The target is a nuclear transport factor 2 family protein from Pseudomonadota: MKPFRTPVPRRAALRAALAAAALALAGCAGLQPLTTEQIVGQRAEARWDELIKGDFEKAWAYTQPGFRAIVKSGDYRKRFGSGQWLGAQIHQVKCQAERCTVSVRLTSRILAPKFAGQDIVGYVEETWVREDGQWWYYQAL

The starting binder is a nanobody of 115 residues: QLQLVESGGGLVQAGGSMRLSCAASRNIDDDAVGWHRQAPGKQRELVAKIDGEIKISADSVKGRFTISRDNTKNTVYLQMNSLKVEDTAVYYCAAYDSSTEEYYWGQGTQVTVSS

Folding the sequences together gives this model.
């Protein structure tokens, strides 16, 4: 019984070859390692997502080991005042060796009742450091 | 109830530096504290804000103005460097107390940058 012998049209074979080559190229591109800037940017964005949600214990986990050895996760909230953060976008990451500077475009509430309901945009500068094979938000003691 | 008193304003030449102070009548470590400015005929705008350890600055002053806090003195500072004529404004200190959801403002201090 020869159940599946069908001729392949020349155009179908060409499409199959192009599709296989395209998948292989896309697969190789999809396997390229992230750059240092991309890794730090993703971690910085993830930390801000937790801060905006008010999950300060999860945000604490992004801080460097030396900080976490001294400040417990349950005490991290005390480092933040009102917490009036509405959104964050990573604007720029500049890395040199084991240190990156991250510029975060932060949307927050305006401190002016006459303009209540208006959002403002500002920039936060952060330092990220590499330690123990990982990039950490540098939190001063 | 919170009182805020600005000081340190005055006349300065373009390219110069000046430091503003905002003295609070109580501890403000847990408050968001910011500097706003209003030039003649303009809307009041954020200049810089500190909320806990998070410091924000407006794009127009990024790299020139630095906000800081001295918790031992209940005081927030605005260090202004490389001043420009367009920085001329009344500068206001403001605070937000998230526990009471109340806003507080100082009376303002005039900064005039001459060319």
């Amino acid at each position: 019984m020869k159940p599946f012998r069908t001729p392949v049209p020349r155009r179908a074979a060409l499409r199959a070859a192009l599709a296989a080559a395209a998948l292989a190229l896309a697969g190789c591109a999809g396997l390229q390692p992230l750059t240092t800037e991309q890794i730090v940017g993703q971690r910085a964005e993830a930390r801000w997502d937790e801060l905006i949600k008010g999950d300060f214990e999860k945000a604490w986990a992004y801080t460097q080991p030396g900080f976490r050895a001294i400040v417990k996760s349950g005490d991290y909230r005390k480092r933040f005042g009102s917490g009036q953060w509405l959104g964050a976008q990573i604007h720029q990451v500049k890395c040199q060796a084991e240190r990156c500077t991250v510029s975060v475009r932060l949307t927050s509430r305006i401190l002016a009742p006459k303009f209540a309901g208006q959002d403002i945009v500002g920039y936060v500068e952060e330092t990220w450091v590499r330690e123990d094979g990982q990039w950490w938000y540098y939190q001063a003691l | 109830q919170l009182q805020l008193v600005e000081s340190g304003g005055g006349l300065v030449q373009a390219g110069g530096s000046m430091r503003l102070s905002c003295a609070a009548s109580r501890n403000i470590d847990d408050d968001a504290v910011g500097w706003h400015r209003q030039a003649p005929g303009k809307q009041r705008e954020l200049v810089a804000k500190i909320d806990g350890e998070i410091k924000i600055s407006a794009d127009s002053v990024k790299g020139r103005f630095t906000i800081s806090r001295d918790n031992t003195k209940n005081t927030v500072y605005l260090q202004m460097n490389s001043l420009k004529v367009e920085d001329t404004a009344v500068y206001y200190c403001a605070a937000y107390d998230s526990s009471t959801e109340e806003y507080y403002w100082g009376q303002g201090t005039q900064v005039t940058v001459s060319s």

The site spans target strands bearing Leu106, Ser108 and Ile120 to Val124, helical residues including Trp48, Arg79 and Phe80, and loops around Gly81 to Trp85 and Arg109 to Pro113. The nanobody meets it with CDR2, CDR3 and some framework residues. Numbering is sequential along each chain and follows no antibody scheme.

All structures and outcomes here are computed rather than measured, with each effect judged by comparing predicted interfaces. Each design is made from the current lead, initially the starting nanobody.

The first design, Y103W, changes a CDR3 tyrosine that lies against the target's Leu111 and Pro113. The variant is predicted to keep its affinity. Tryptophan adds contact with target Ala112 and a hydrogen bond to the Leu111 backbone, but these bring no clear benefit, and the lead is unchanged.

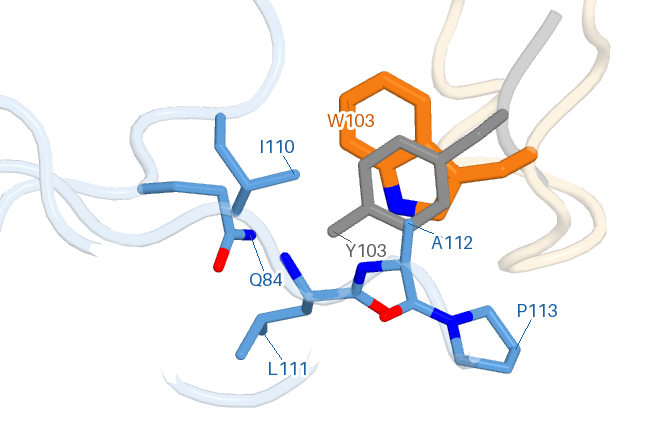
Y103W beside target Leu111, Ala112 and Pro113, with the old side chain gray, the new one orange and target residues blue. These views use one predicted model apiece and draw its polar contacts as dashes; some don't hold up in repeat predictions, and the text doesn't count them.

E53Q removes the charge from a CDR2 glutamate that forms a salt bridge and a backbone hydrogen bond with target Arg79, and also bonds to Gln139. In the model, this basically leaves binding as it was. Glutamine preserves both hydrogen bonds, suggesting that the salt bridge adds little. Glu53 stays.

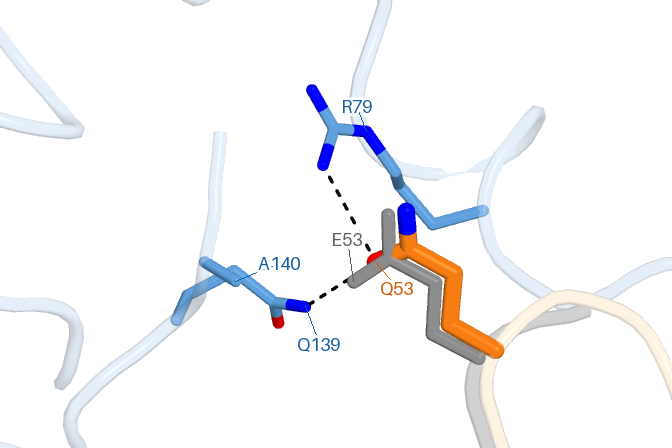
E53Q with target Arg79, Gln139 and Ala140.

Y96F takes the hydroxyl off a CDR3 tyrosine resting on target Leu111. The variant's affinity is estimated to be close to that of the current lead, so it is not adopted. Phenylalanine makes the same contact, and the hydroxyl appears dispensable.

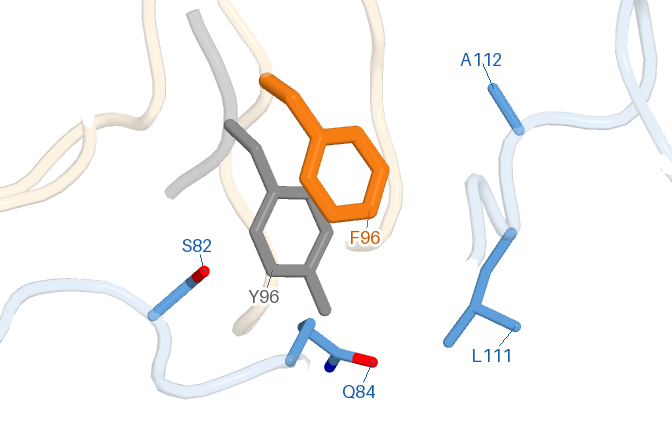
Y96F near target Gln84, Leu111 and Ala112.

I54R replaces a CDR2 isoleucine seated among the target's Trp48, Phe80, Trp85 and Val124. This variant is predicted to be a weaker binder than the current lead. It cannot be placed reliably on the target, but a likely reason is that a long, charged side chain suits this aromatic pocket poorly.

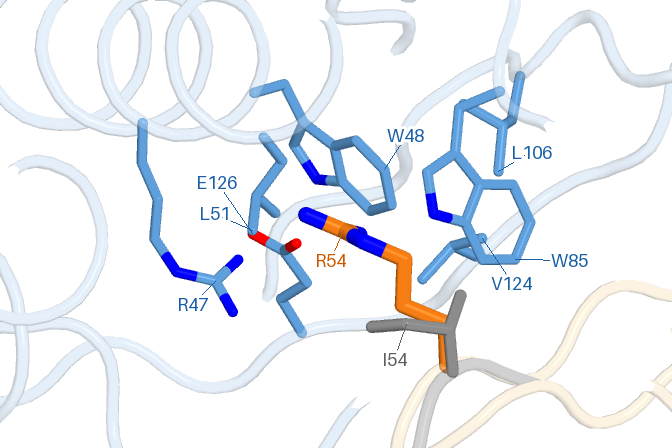
I54R laid onto the lead's pose, with target Trp48, Trp85, Leu106 and Val124.

D51Y alters a CDR2 aspartate that touches target Trp85 and hydrogen bonds to the backbone of Gly81, Ser82 and Gly83, as well as the Ser82 side chain. Predicted affinity goes down. No dependable binding arrangement emerges; the rigid ring may be too bulky to fit against this loop and satisfy its polar groups.

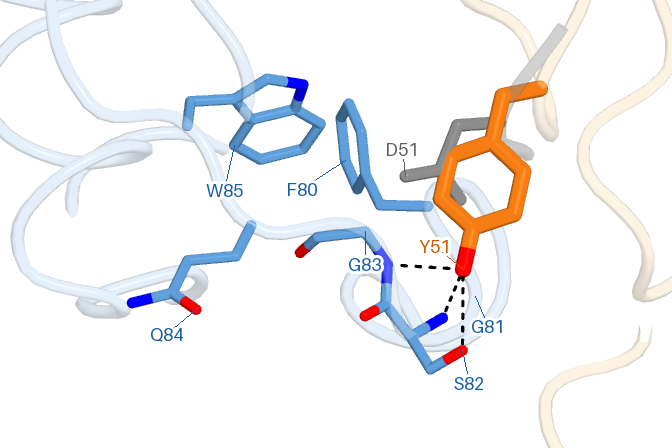
D51Y alongside target residues Phe80 to Trp85.

I56R puts arginine where a CDR2 isoleucine contacts the target's Trp85, Leu106 and Gly122. The computed outcome is a less stable complex. Its geometry is uncertain, but covering a nonpolar patch with a charged group probably strips water from that charge without supplying a partner.

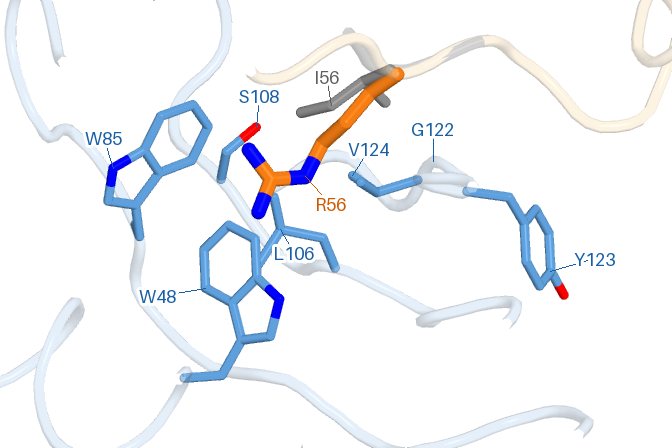
I56R laid onto the lead's pose, with target Trp85, Leu106 and Gly122.

Y96K exchanges the CDR3 ring on target Leu111 for a flexible, charged chain. The binder is expected to retain its affinity. Lysine only grazes target Gln84 and Leu111, and binder Asp51 loses its packing against target Ser82. The ring at 96 therefore seems to contribute little, and the starting nanobody remains the lead.

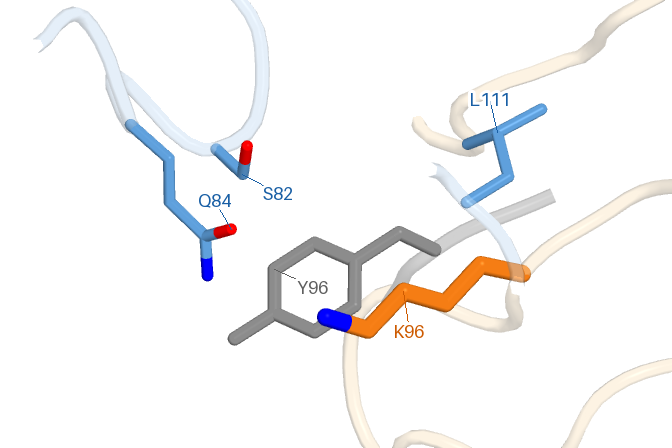
Y96K with target Ser82, Gln84 and Leu111.

D51Q places a longer, neutral amide where the binder's aspartate bonds to the target loop from Gly81 to Gly83. What this does is boost predicted binding, and D51Q becomes the current lead. Glutamine bonds to the backbone of target Phe80, Ser82 and Gly83 and still touches Trp85, while binder Asp30 gains a backbone hydrogen bond with target Ser82. An amide both donates and accepts hydrogen bonds, so it may suit the loop by avoiding aspartate's charge and tyrosine's bulk.

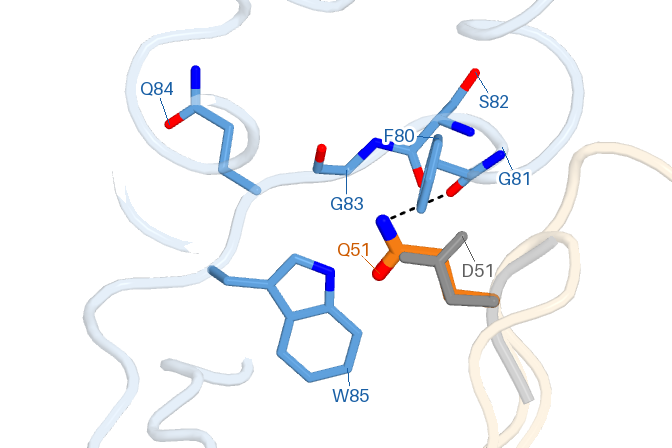
D51Q with target Phe80, Ser82, Gly83 and Trp85.

I56F enlarges the isoleucine that, in this lead, meets target Trp85, Leu106, Gly122 and Tyr123. Affinity is estimated to be higher, making D51Q+I56F the current lead. The ring gives up target Tyr123 but reaches Ile120 and Val121. Elsewhere, the binder loses the new Asp30 bond, the bond from Gln51 to target Gly83, and the contact of its Leu46 with target Ile120. Broader nonpolar coverage of the strands plausibly outweighs these losses.

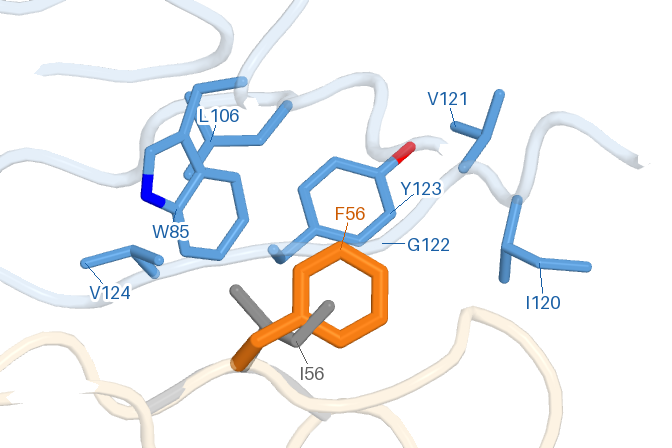
I56F with target Trp85, Leu106, Ile120, Val121 and Gly122.

I54V trims a carbon from the isoleucine now lying against target Trp48, Phe80 and Trp85. The variant is modelled as about equal to the current lead in binding and is not carried forward. Valine reaches the same aromatic residues, apparently preserving the hydrophobic fit that arginine could not. Nearby, binder Lys49 gains a hydrogen bond to target Gln84, while binder Gln51 loses one to target Phe80.

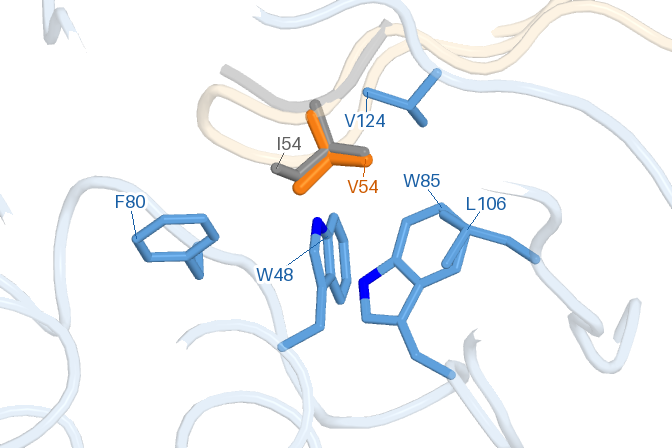
I54V among target Trp48, Phe80 and Trp85.

E53G removes the whole side chain that pairs with target Arg79 and bonds to Gln139. Predicted affinity stays about the same, so the lead stands. Glycine merely brushes target Tyr137 and Gln139, and even the backbone bond to Arg79 disappears. Together with E53Q, this suggests that a well-connected residue can make little net contribution.

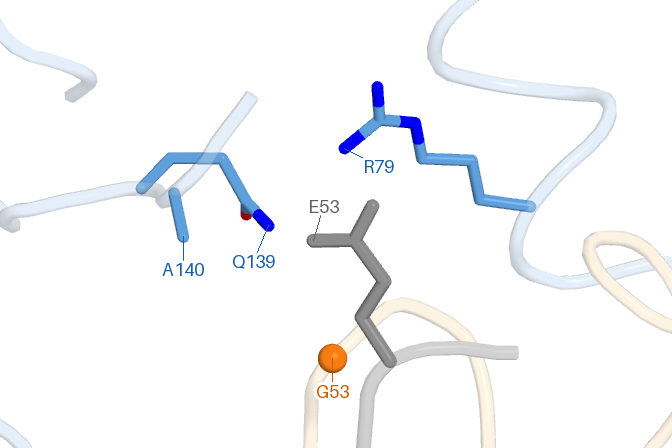
E53G near target Arg79, Gln139 and Ala140.

K49Q shortens and neutralizes a CDR2 lysine that hydrogen bonds to target Ser108. The mutation is predicted to destabilize the complex. Glutamine scarcely reaches the serine, and binder Gln51 loses its bond to the target's Phe80 backbone. Lysine's length and charged amine probably both help it engage this spot, and it is retained.

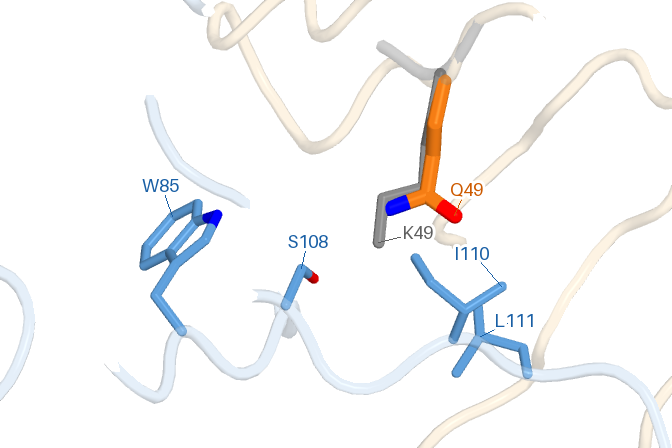
K49Q with target Trp85, Ser108, Ile110 and Leu111.

Y103N puts a small amide in place of the CDR3 tyrosine, which in the current lead leans on target Ala112. The variant holds its computed affinity and is not adopted. Asparagine keeps that contact. With both a larger and a smaller residue tolerated, position 103 looks permissive.

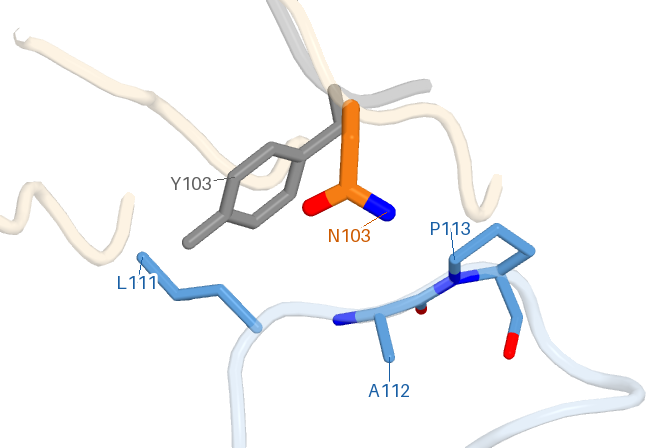
Y103N beside target Leu111, Ala112 and Pro113.

G52D adds an acidic side chain to a CDR2 glycine in faint contact with target Arg79, Phe80 and Gly81. The effect is to reduce predicted binding sharply. The model finds no trustworthy placement for the variant. Aspartate may crowd the target backbone, bury a charge, or disturb a loop shape that glycine allows.

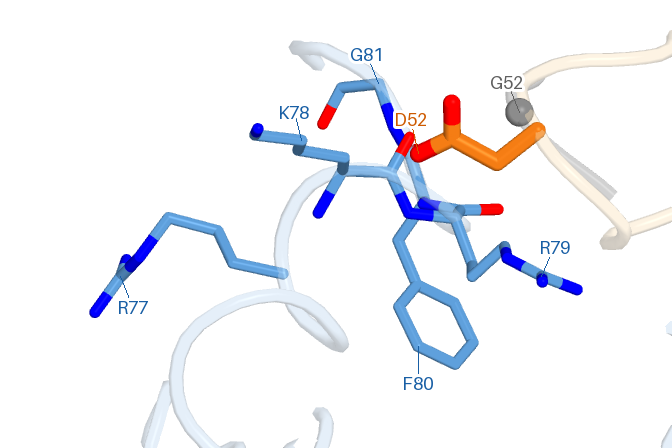
G52D laid onto the lead's pose, with target Arg79, Phe80 and Gly81.

G52A gives that same glycine, beside target Arg79 to Gly81, just a methyl group. The variant's affinity is estimated to be lower than that of the current lead. Alanine presses against target Arg79 and Phe80, while binder Gln51 loses its bonds to the backbone of target Phe80 and Ser82. Even a small, neutral addition seems to displace its neighbor, so charge alone is unlikely to explain G52D.

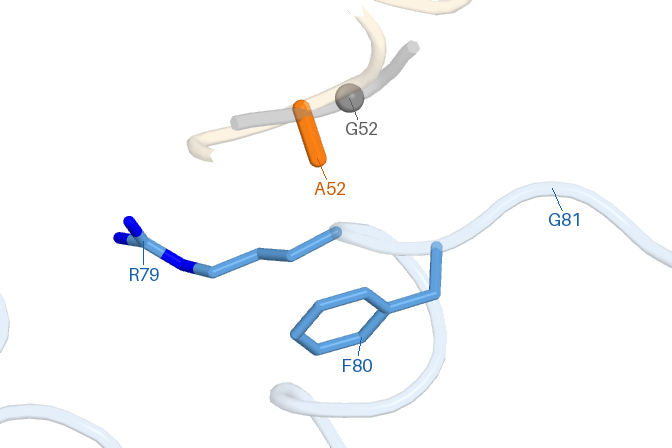
G52A with target Arg79, Phe80 and Gly81.

F56K substitutes lysine for the ring covering target Trp85, Leu106 and Ile120 to Gly122. This variant is predicted to be a far weaker binder than the current lead. Its contacts cannot be assigned with confidence, but the result agrees with I56R: this patch appears to favor a hydrophobic partner over a positive charge.

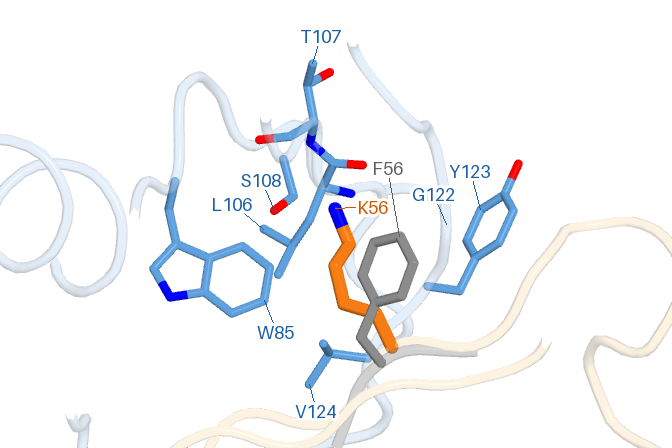
F56K laid onto the lead's pose, with target Trp85, Leu106 and Gly122.

S57Y changes a CDR2 serine whose backbone hydrogen bonds to the backbone of target Tyr123. Predicted affinity goes up by a large margin, and the mutation joins the lead. Tyrosine makes only the same backbone bond, so its own contacts do not explain the gain. Elsewhere, binder His36 now touches target Leu111 and bonds to its backbone, binder Leu46 regains target Ile120, and binder Arg44 no longer sits near the like charge of target Lys114. Binder Gln51 loses some contact with its target loop. A small shift in how the nanobody sits may be responsible.

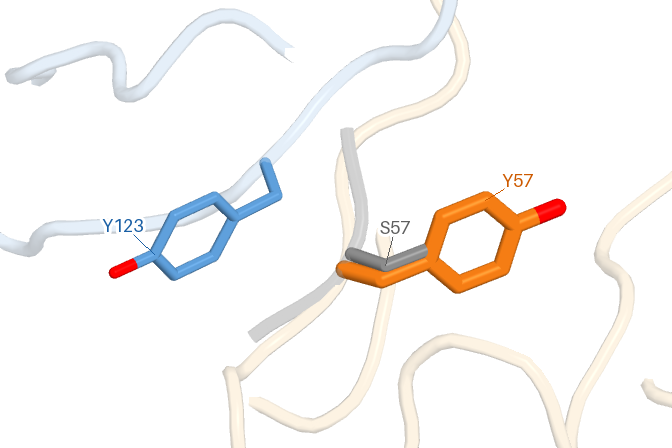
S57Y beside target Tyr123.

The best design overall is D51Q+I56F+S57Y, with a confidently modelled interface and far better predicted binding than the start: QLQLVESGGGLVQAGGSMRLSCAASRNIDDDAVGWHRQAPGKQRELVAKIQGEIKFYADSVKGRFTISRDNTKNTVYLQMNSLKVEDTAVYYCAAYDSSTEEYYWGQGTQVTVSS

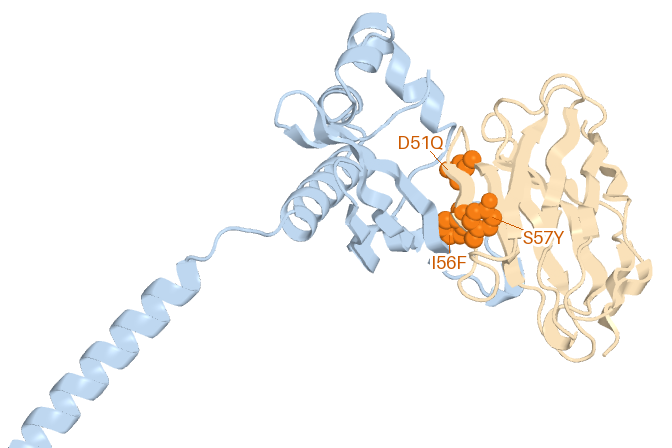
The whole final complex, with the target pale blue, the binder pale orange and the side chains that differ from the start as orange spheres.

The predictions favor a binder anchored through CDR2. Position 54 wants a compact hydrophobic residue, isoleucine or valine, against target Trp48, Phe80 and Trp85. Of the residues tried at 56, phenylalanine does best, spreading over target Leu106 and Ile120 to Gly122. Beside these anchors, the favored polar residues are glutamine at 51, for the target backbone at Ser82 and Gly83, and lysine at 49, for target Ser108. Glycine is preferred at 52 and tyrosine at 57, although the benefit of that tyrosine may be indirect.

Binder positions 53, 96 and 103 tolerate quite different side chains with no clear change in predicted affinity. What the predictions disfavor is positive charge at 54 or 56, a bulky ring at 51, a shorter neutral residue at 49, and even a small side chain at 52.